# A nanobody against a helical patch of an Spx/MgsR family regulator

The surface this nanobody covers is mostly helical, with hydrophobic side chains set among charged and polar ones and a loop at one edge. It belongs to a transcriptional regulator of the Spx/MgsR family.

Target sequence: MIKFYGYKRCSTSRKAQKWFDDHHIKYEFQDLVAVPPKKEDLIKWLTAYQNRGLRYFFNTSGQHYRAQNLKEKIPTMTIAQAAELMANDGKLIKRPLVVDEKHLTCGFKEDIYKETWLQK

Starting nanobody sequence: EVQLLESGGGEVQPGGSLRLSCAASGFTVSDSLMSWYRQAPGKQREWVSVIMAGGFTNYAESVKGRFTISRDNAKNTLYLQMSSLRAEDTAVYYCAKLDVKNEYMEQYWGQGTLVTVKP

A model of the two together, with the target as the first chain:
Amino acid sequence: MIKFYGYKRCSTSRKAQKWFDDHHIKYEFQDLVAVPPKKEDLIKWLTAYQNRGLRYFFNTSGQHYRAQNLKEKIPTMTIAQAAELMANDGKLIKRPLVVDEKHLTCGFKEDIYKETWLQK
Amino acid sequence: EVQLLESGGGEVQPGGSLRLSCAASGFTVSDSLMSWYRQAPGKQREWVSVIMAGGFTNYAESVKGRFTISRDNAKNTLYLQMSSLRAEDTAVYYCAKLDVKNEYMEQYWGQGTLVTVKP
Repeated sequence: MIKFYGYKRCSTSRKAQKWFDDHHIKYEFQDLVAVPPKKEDLIKWLTAYQNRGLRYFFNTSGQHYRAQNLKEKIPTMTIAQAAELMANDGKLIKRPLVVDEKHLTCGFKEDIYKETWLQK
Repeated sequence: EVQLLESGGGEVQPGGSLRLSCAASGFTVSDSLMSWYRQAPGKQREWVSVIMAGGFTNYAESVKGRFTISRDNAKNTLYLQMSSLRAEDTAVYYCAKLDVKNEYMEQYWGQGTLVTVKP
């Protein structure tokens, strides 16, 4: 089952959700801000997708990211530290976060979505 | 108690192959997120590959296409098949188990096995 962590006030999340609906892809929606992913799940995903780096998962254009100077902290940040921050503040997570047993994406780019989520 | 025992390291020529093994006890490999890491002399330990409980695998870009992670559930053993080996692959290779309970994270490590690719 695809888990779609989105935010209905975010245009990128709405575009991605519409793309899923237009392609008849089933998913379970969860509001990323109201109910962030559990720290346990984030640790597992950050570990499994280490090749993408921690910055990939952060909403780097967001106020919560900039106010905490996380750009300067990421080079020394551990996976556990990143997961703790994200689990306590969903606005720090690059949205939408879409994940299943074999795939994960942050944000929306149609080319990436076609390669990742079609045939699901 | 979680125990991990790596084996299969040795000396090899560039372009050669090795298969590393990690015999596990105290837990079930197929139920766990398992990884390979490596540490070259004078460098920080780096992630190489992962296999998740559901069978998903992923690799560091530097080894993608050359290394394959796998497991044998009957033997409770994790493997790393390495091919097209290069001098920069020389390192001590570590098997790791990720344990996450009640938001507490712990990595369990083996003792490591040395892989030397002769220049």

All structures and binding effects described here are computed, and none has been measured. Residues are numbered sequentially along each chain, without an antibody numbering scheme.

In the starting model, the binder's CDR3 lies against target K39, E40, I43, K44, T47 and A80, while L33 of CDR1 also meets target K44 and T47. CDR2 covers target A48, Y49 and N51 and reaches the loop at K102. From the binder's framework, Y37 hydrogen-bonds to target Q50, and W47 rests against target Q50 and N51. Each step makes its substitutions on the best design so far.

## CDR1, CDR2 and the rim of the interface

Step 1 combines Y59F in CDR2 with N102G in CDR3. Binder Y59 only grazes target N51, and binder N102 has no steady contact. Predicted binding is sharply reduced, and the nanobody can no longer be placed reliably on the target. Lost contacts do not explain so large an effect, and the starting design is kept.

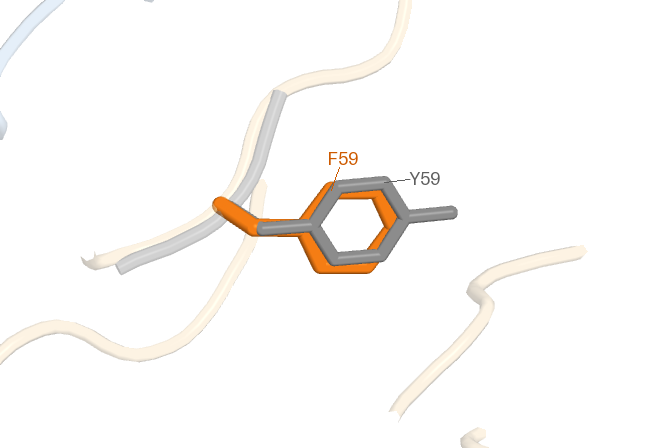
Y59F, with no target residue near enough to draw; close-ups show the old side chain in gray, the new one in orange and any target residues in blue. Here and below, any dashes link polar atoms that lie close in one sampled model; a bond that most other predictions lack is treated as absent in the text.

Step 2 pairs Y59F with L33F, replacing the leucine that sits against target K44 and T47. Predicted binding is essentially unchanged, so neither is adopted. Binder F33 keeps those neighbors and adds target A48, F59 still grazes target N51, and binder E61 gains a hydrogen bond to N51. However, binder M52 loses target A48 and binder L98 loses target I43, so gains and losses may cancel.

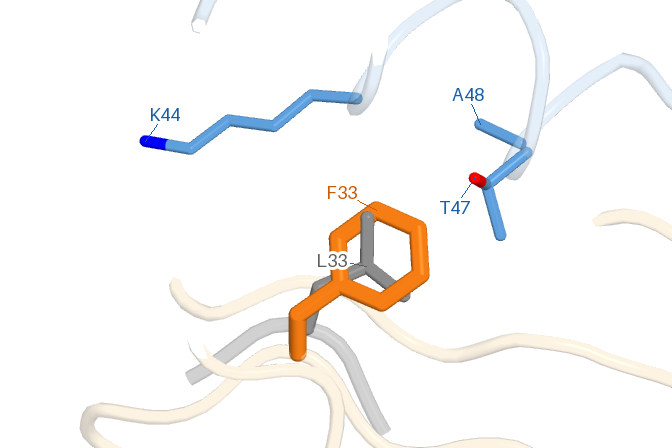
L33F with target K44, T47 and A48.

In step 3, Y59F accompanies F56R. The ring of binder F56 lies against target Y49 and K102. The pair is predicted to impair binding severely, leaves no dependable bound model, and is dropped. Arginine may be unwelcome beside a positively charged lysine, though its effect is not isolated.

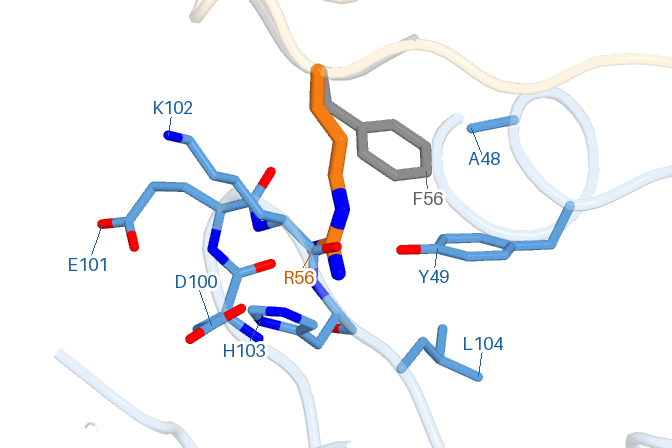
F56R laid onto the earlier design's pose, with target residues including Y49, E101 and K102.

Step 4 makes N102G alone, at a CDR3 position with no steady partner on the target. This is predicted to diminish binding greatly and is not kept. The binding orientation becomes uncertain, perhaps because glycine's backbone freedom loosens a loop that positions several contact residues. This substitution could be enough to account for step 1.

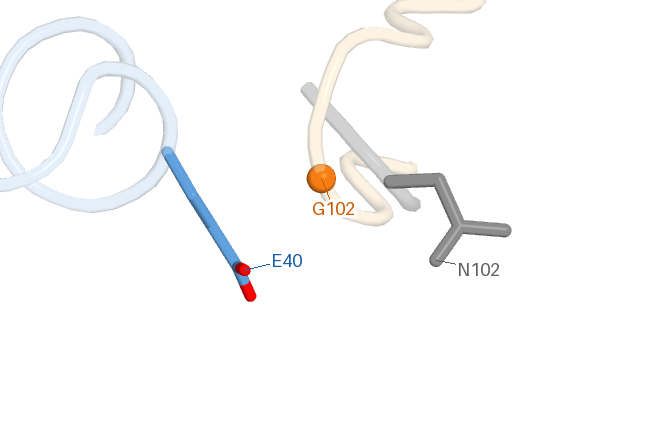
N102G with target E40.

Step 5 introduces Q107Y in CDR3, where the glutamine makes no lasting target contact. Predicted binding stays about level, and the glutamine is retained. The tyrosine just brushes target T47 and Q50, while binder V100 gains target K44 and binder L98 loses target I43. The ring probably buries too little surface to matter.

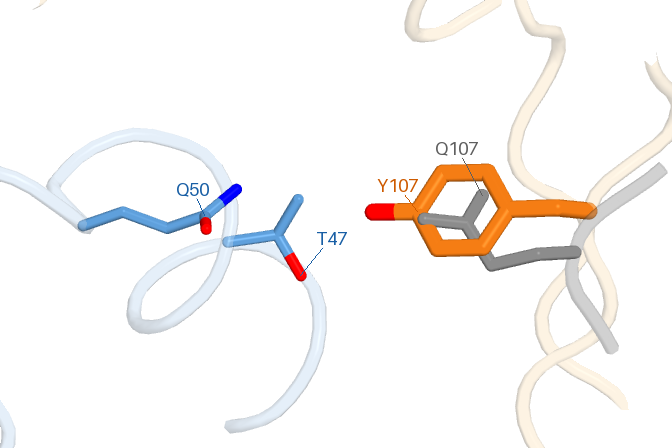
Q107Y with target T47 and Q50.

Step 6 brings together L33M and Y59R, changing the leucine against target K44 and T47 and the tyrosine at the fringe of target N51. Predicted binding falls steeply, and both are discarded. There is no trustworthy complex to inspect. A more flexible methionine might fit the helix less snugly, or the new charge might disturb CDR2.

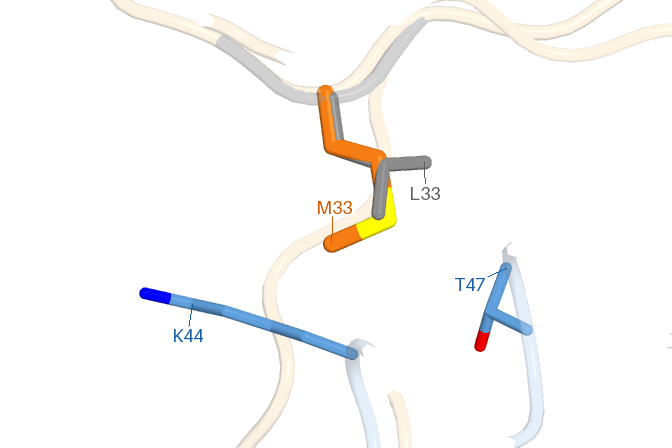
L33M laid onto the earlier design's pose, with target K44 and T47.

## CDR2 and CDR3 along the helical face

Step 7 makes V50I and E103D. Binder V50 contacts target A48, and binder E103 lies against target K39. Although both substitutions are conservative, together they are predicted to impair binding heavily and are left behind. No convincing bound arrangement emerges. Isoleucine could crowd the alanine, or the shorter aspartate could reach the lysine less well.

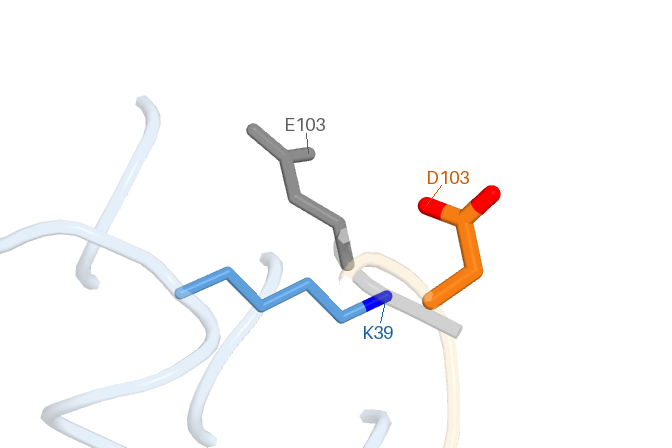
E103D with target K39.

Step 8 couples F56V with V100Q. Binder F56 meets target Y49 and K102, while binder V100 meets target E40 and I43. Predicted binding is much reduced, the nanobody's placement is unresolved, and the pair is rejected. Valine has less reach than phenylalanine, and glutamine puts a polar amide beside a hydrophobic isoleucine, so either could be responsible.

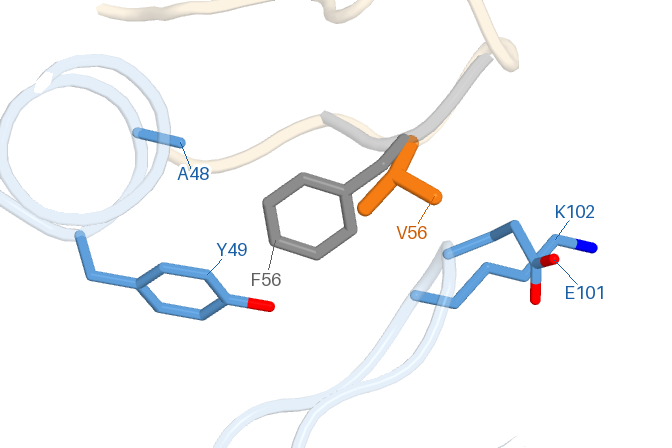
F56V laid onto the earlier design's pose, with target A48, Y49, E101 and K102.

Step 9 changes all three CDRs through L33F, F56L and E103G. The original leucine touches target K44 and T47, the phenylalanine target Y49 and K102, and the glutamate target K39. The combination is predicted to diminish binding drastically and is set aside. Without a reliable complex, this step alone cannot show which substitution is costly.

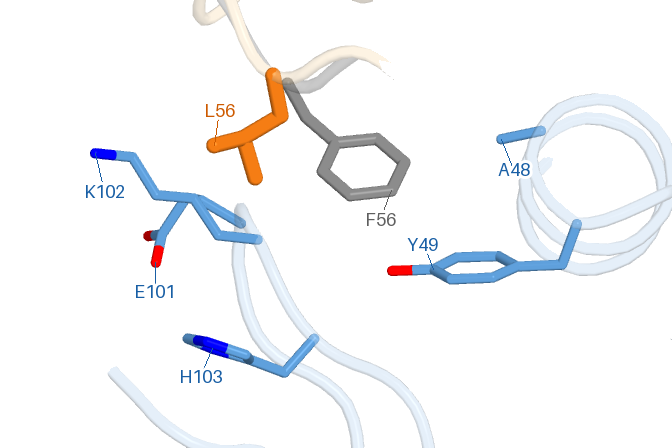
F56L laid onto the earlier design's pose, with target residues including Y49 and K102.

Step 10 applies L98S and V100Y within CDR3. Binder L98 covers target I43, K44 and T47, and binder V100 covers target E40 and I43. A large drop in predicted binding follows, with no settled pose, and neither is kept. Serine plausibly strips hydrophobic cover from target I43, while tyrosine may be too bulky for the valine's place.

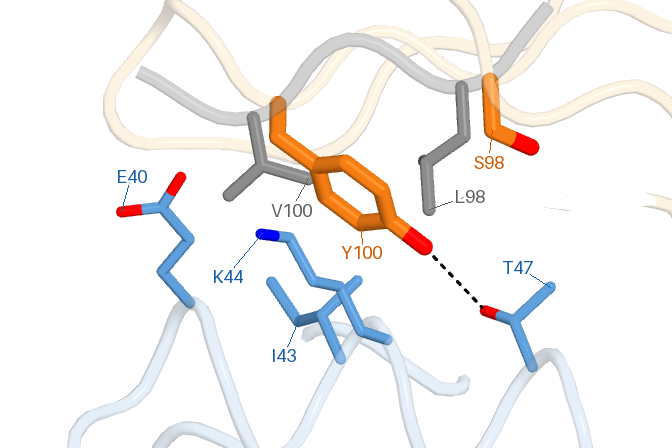
L98S and V100Y with target E40, I43, K44 and T47.

Step 11 combines F56W, V100I and M105V. Binder F56 adjoins target Y49 and K102, the valine target E40 and I43, and the methionine target I43 and A80. Predicted binding is strongly reduced, so the starting design remains the best so far. The variant cannot be positioned with confidence. All three side chains stay hydrophobic, which suggests that shape matters at one or more of these sites.

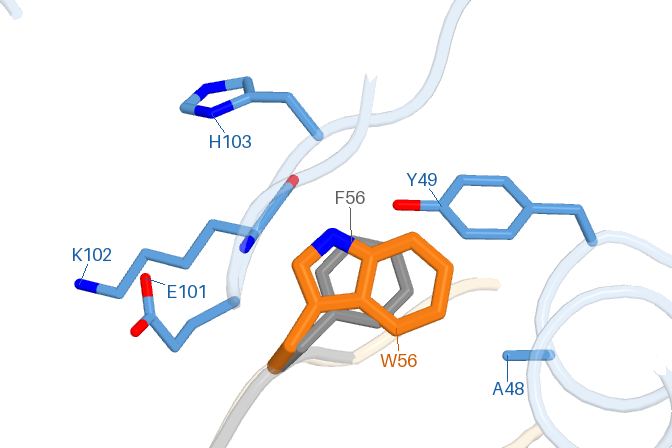
F56W laid onto the earlier design's pose, with target residues including Y49 and K102.

Step 12 makes F56L and E103G, replacing the ring against target Y49 and K102 and the glutamate against target K39. The pair is predicted to improve binding, and this variant becomes the best design so far. Binder L56 keeps the ring's partners, the backbone of binder G103 hydrogen-bonds to target K39 and E40, and binder V100 gains target K44. Glycine may let the main chain approach the helix, although the credit cannot be divided between the substitutions.

Step 9 differs from this variant only by L33F. That substitution, tolerated alongside Y59F in step 2, therefore appears costly in this setting.

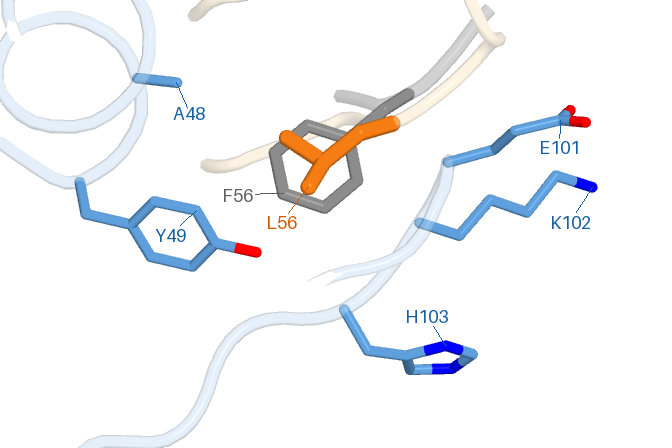
F56L with target A48, Y49, E101, K102 and H103.

Step 13 adds L33R, L56I and Y59F to the design carrying L56 and G103. Binder L33 contacts target K44 and T47, binder L56 contacts target Y49 and K102, and the tyrosine skims target N51. Predicted binding is greatly reduced, no credible pose remains, and all three are dropped. Repulsion between the arginine and target K44 is one possible cause, and a poor fit of the beta-branched isoleucine is another.

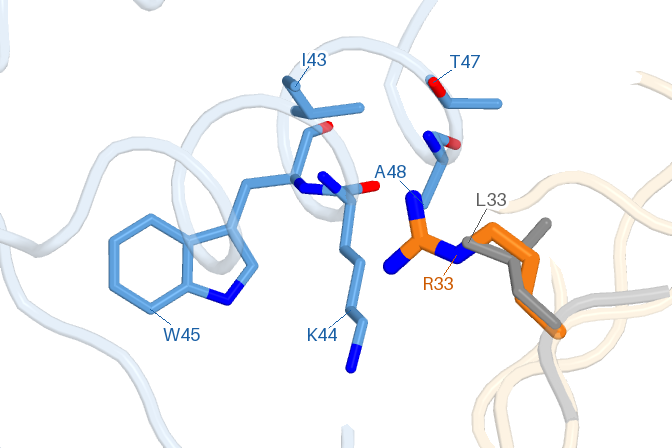
L33R laid onto the earlier design's pose, with target residues including I43, K44 and T47.

## CDR3 beside target E40

Step 14 makes N102G in the best design so far, where the backbone of binder N102 hydrogen-bonds to target E40. It is predicted to impair binding severely, leaves the bound geometry uncertain, and is not retained. Glycine could in principle make the same backbone bond, so the likelier explanation, as in step 4, is that asparagine helps hold the loop's shape.

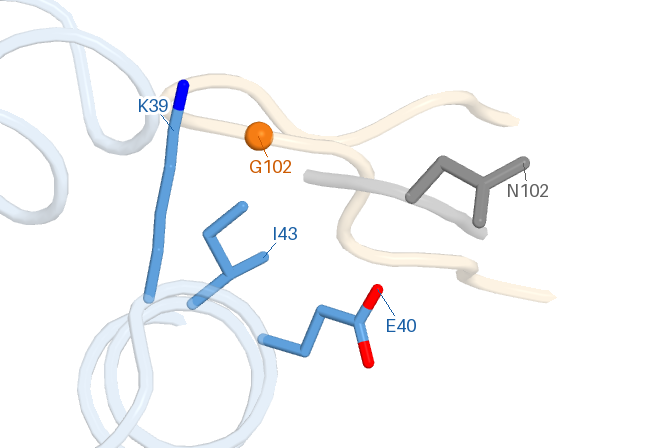
N102G laid onto the earlier design's pose, with target K39, E40 and I43.

Step 15 reverses a charge with K101E. Binder K101 makes only glancing contact with target E40. Predicted binding is improved, and the substitution is carried forward. The new glutamate touches target E40 just as lightly, and binder V100 loses target K44. These contacts do not explain the gain, particularly as two neighboring glutamates would ordinarily repel.

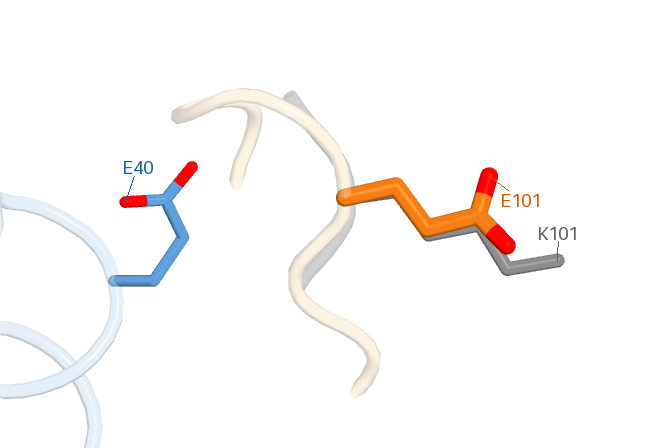
K101E with target E40.

## CDR2 beside the target loop

Step 16 makes G54A, T57I and Y59F. Binder G54 lightly touches target E101 and K102, binder T57 has no stable contact, and binder Y59 grazes target N51. Together they are predicted to boost binding, and all three are kept. Binder A54 now rests against target E101, and its backbone hydrogen-bonds to target K102, while binder I57 and F59 gain no contacts. The alanine's methyl group may fill a gap and steady the loop, but its contribution is not isolated.

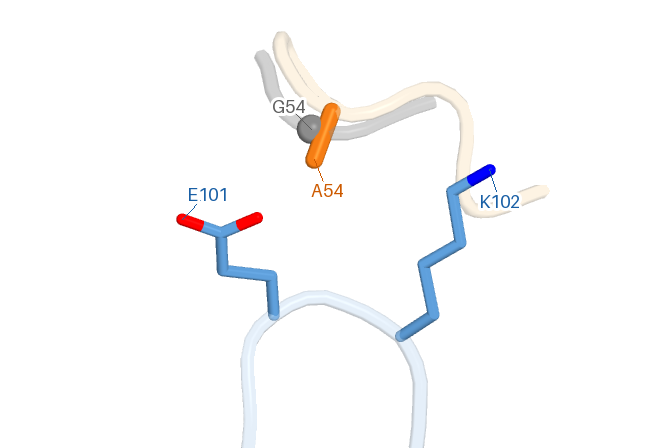
G54A with target E101 and K102.

## The interface as a whole

The best design overall comes from step 16 and carries G54A, F56L, T57I, Y59F, K101E and E103G. Its predicted binding is greatly improved over the start, and its interface is modelled with confidence.

Final nanobody sequence: EVQLLESGGGEVQPGGSLRLSCAASGFTVSDSLMSWYRQAPGKQREWVSVIMAAGLINFAESVKGRFTISRDNAKNTLYLQMSSLRAEDTAVYYCAKLDVENGYMEQYWGQGTLVTVKP

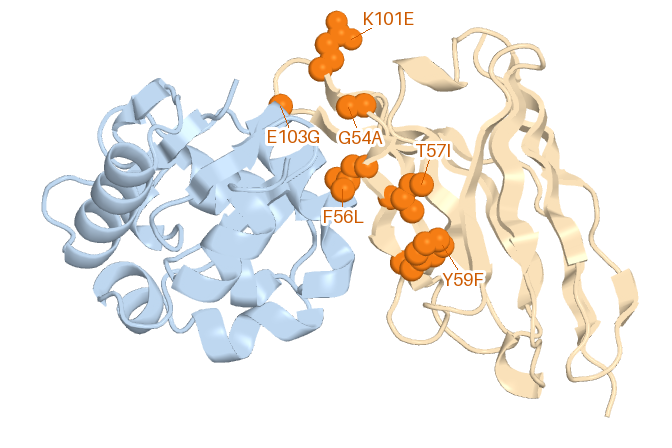
The whole final complex, with the target pale blue, the binder pale orange and side chains that differ from the start as orange spheres.

The predictions favor medium-sized hydrophobic side chains along the helical face. Binder L33, L98 and V100 cover target E40, I43, K44 and T47, binder M105 spans target I43, I79 and A80, and binder V50 and M52 meet target A48. Around target Q50 and N51, the design keeps binder Y37, W47 and N58, with N58 also hydrogen-bonding to the backbone of target A48. None of these three is varied, so their importance is inferred from contacts alone.

At the edges, the favored design uses small residues that make backbone hydrogen bonds: binder G103 to target K39 and E40, and binder A54 to target K102, with binder L56 against target Y49 and K102. All of these arrive in combinations. Single substitutions give firmer evidence, favoring glutamate over lysine at binder position 101 and asparagine over glycine at 102.

Glycine at binder position 102 is thus the clearest thing to avoid. More tentatively, because the evidence comes from combined substitutions, the predictions disfavor arginine beside the target's lysines, extra bulk at binder position 33, beta-branched or oversized residues at 56, and polar replacements at 98 and 100.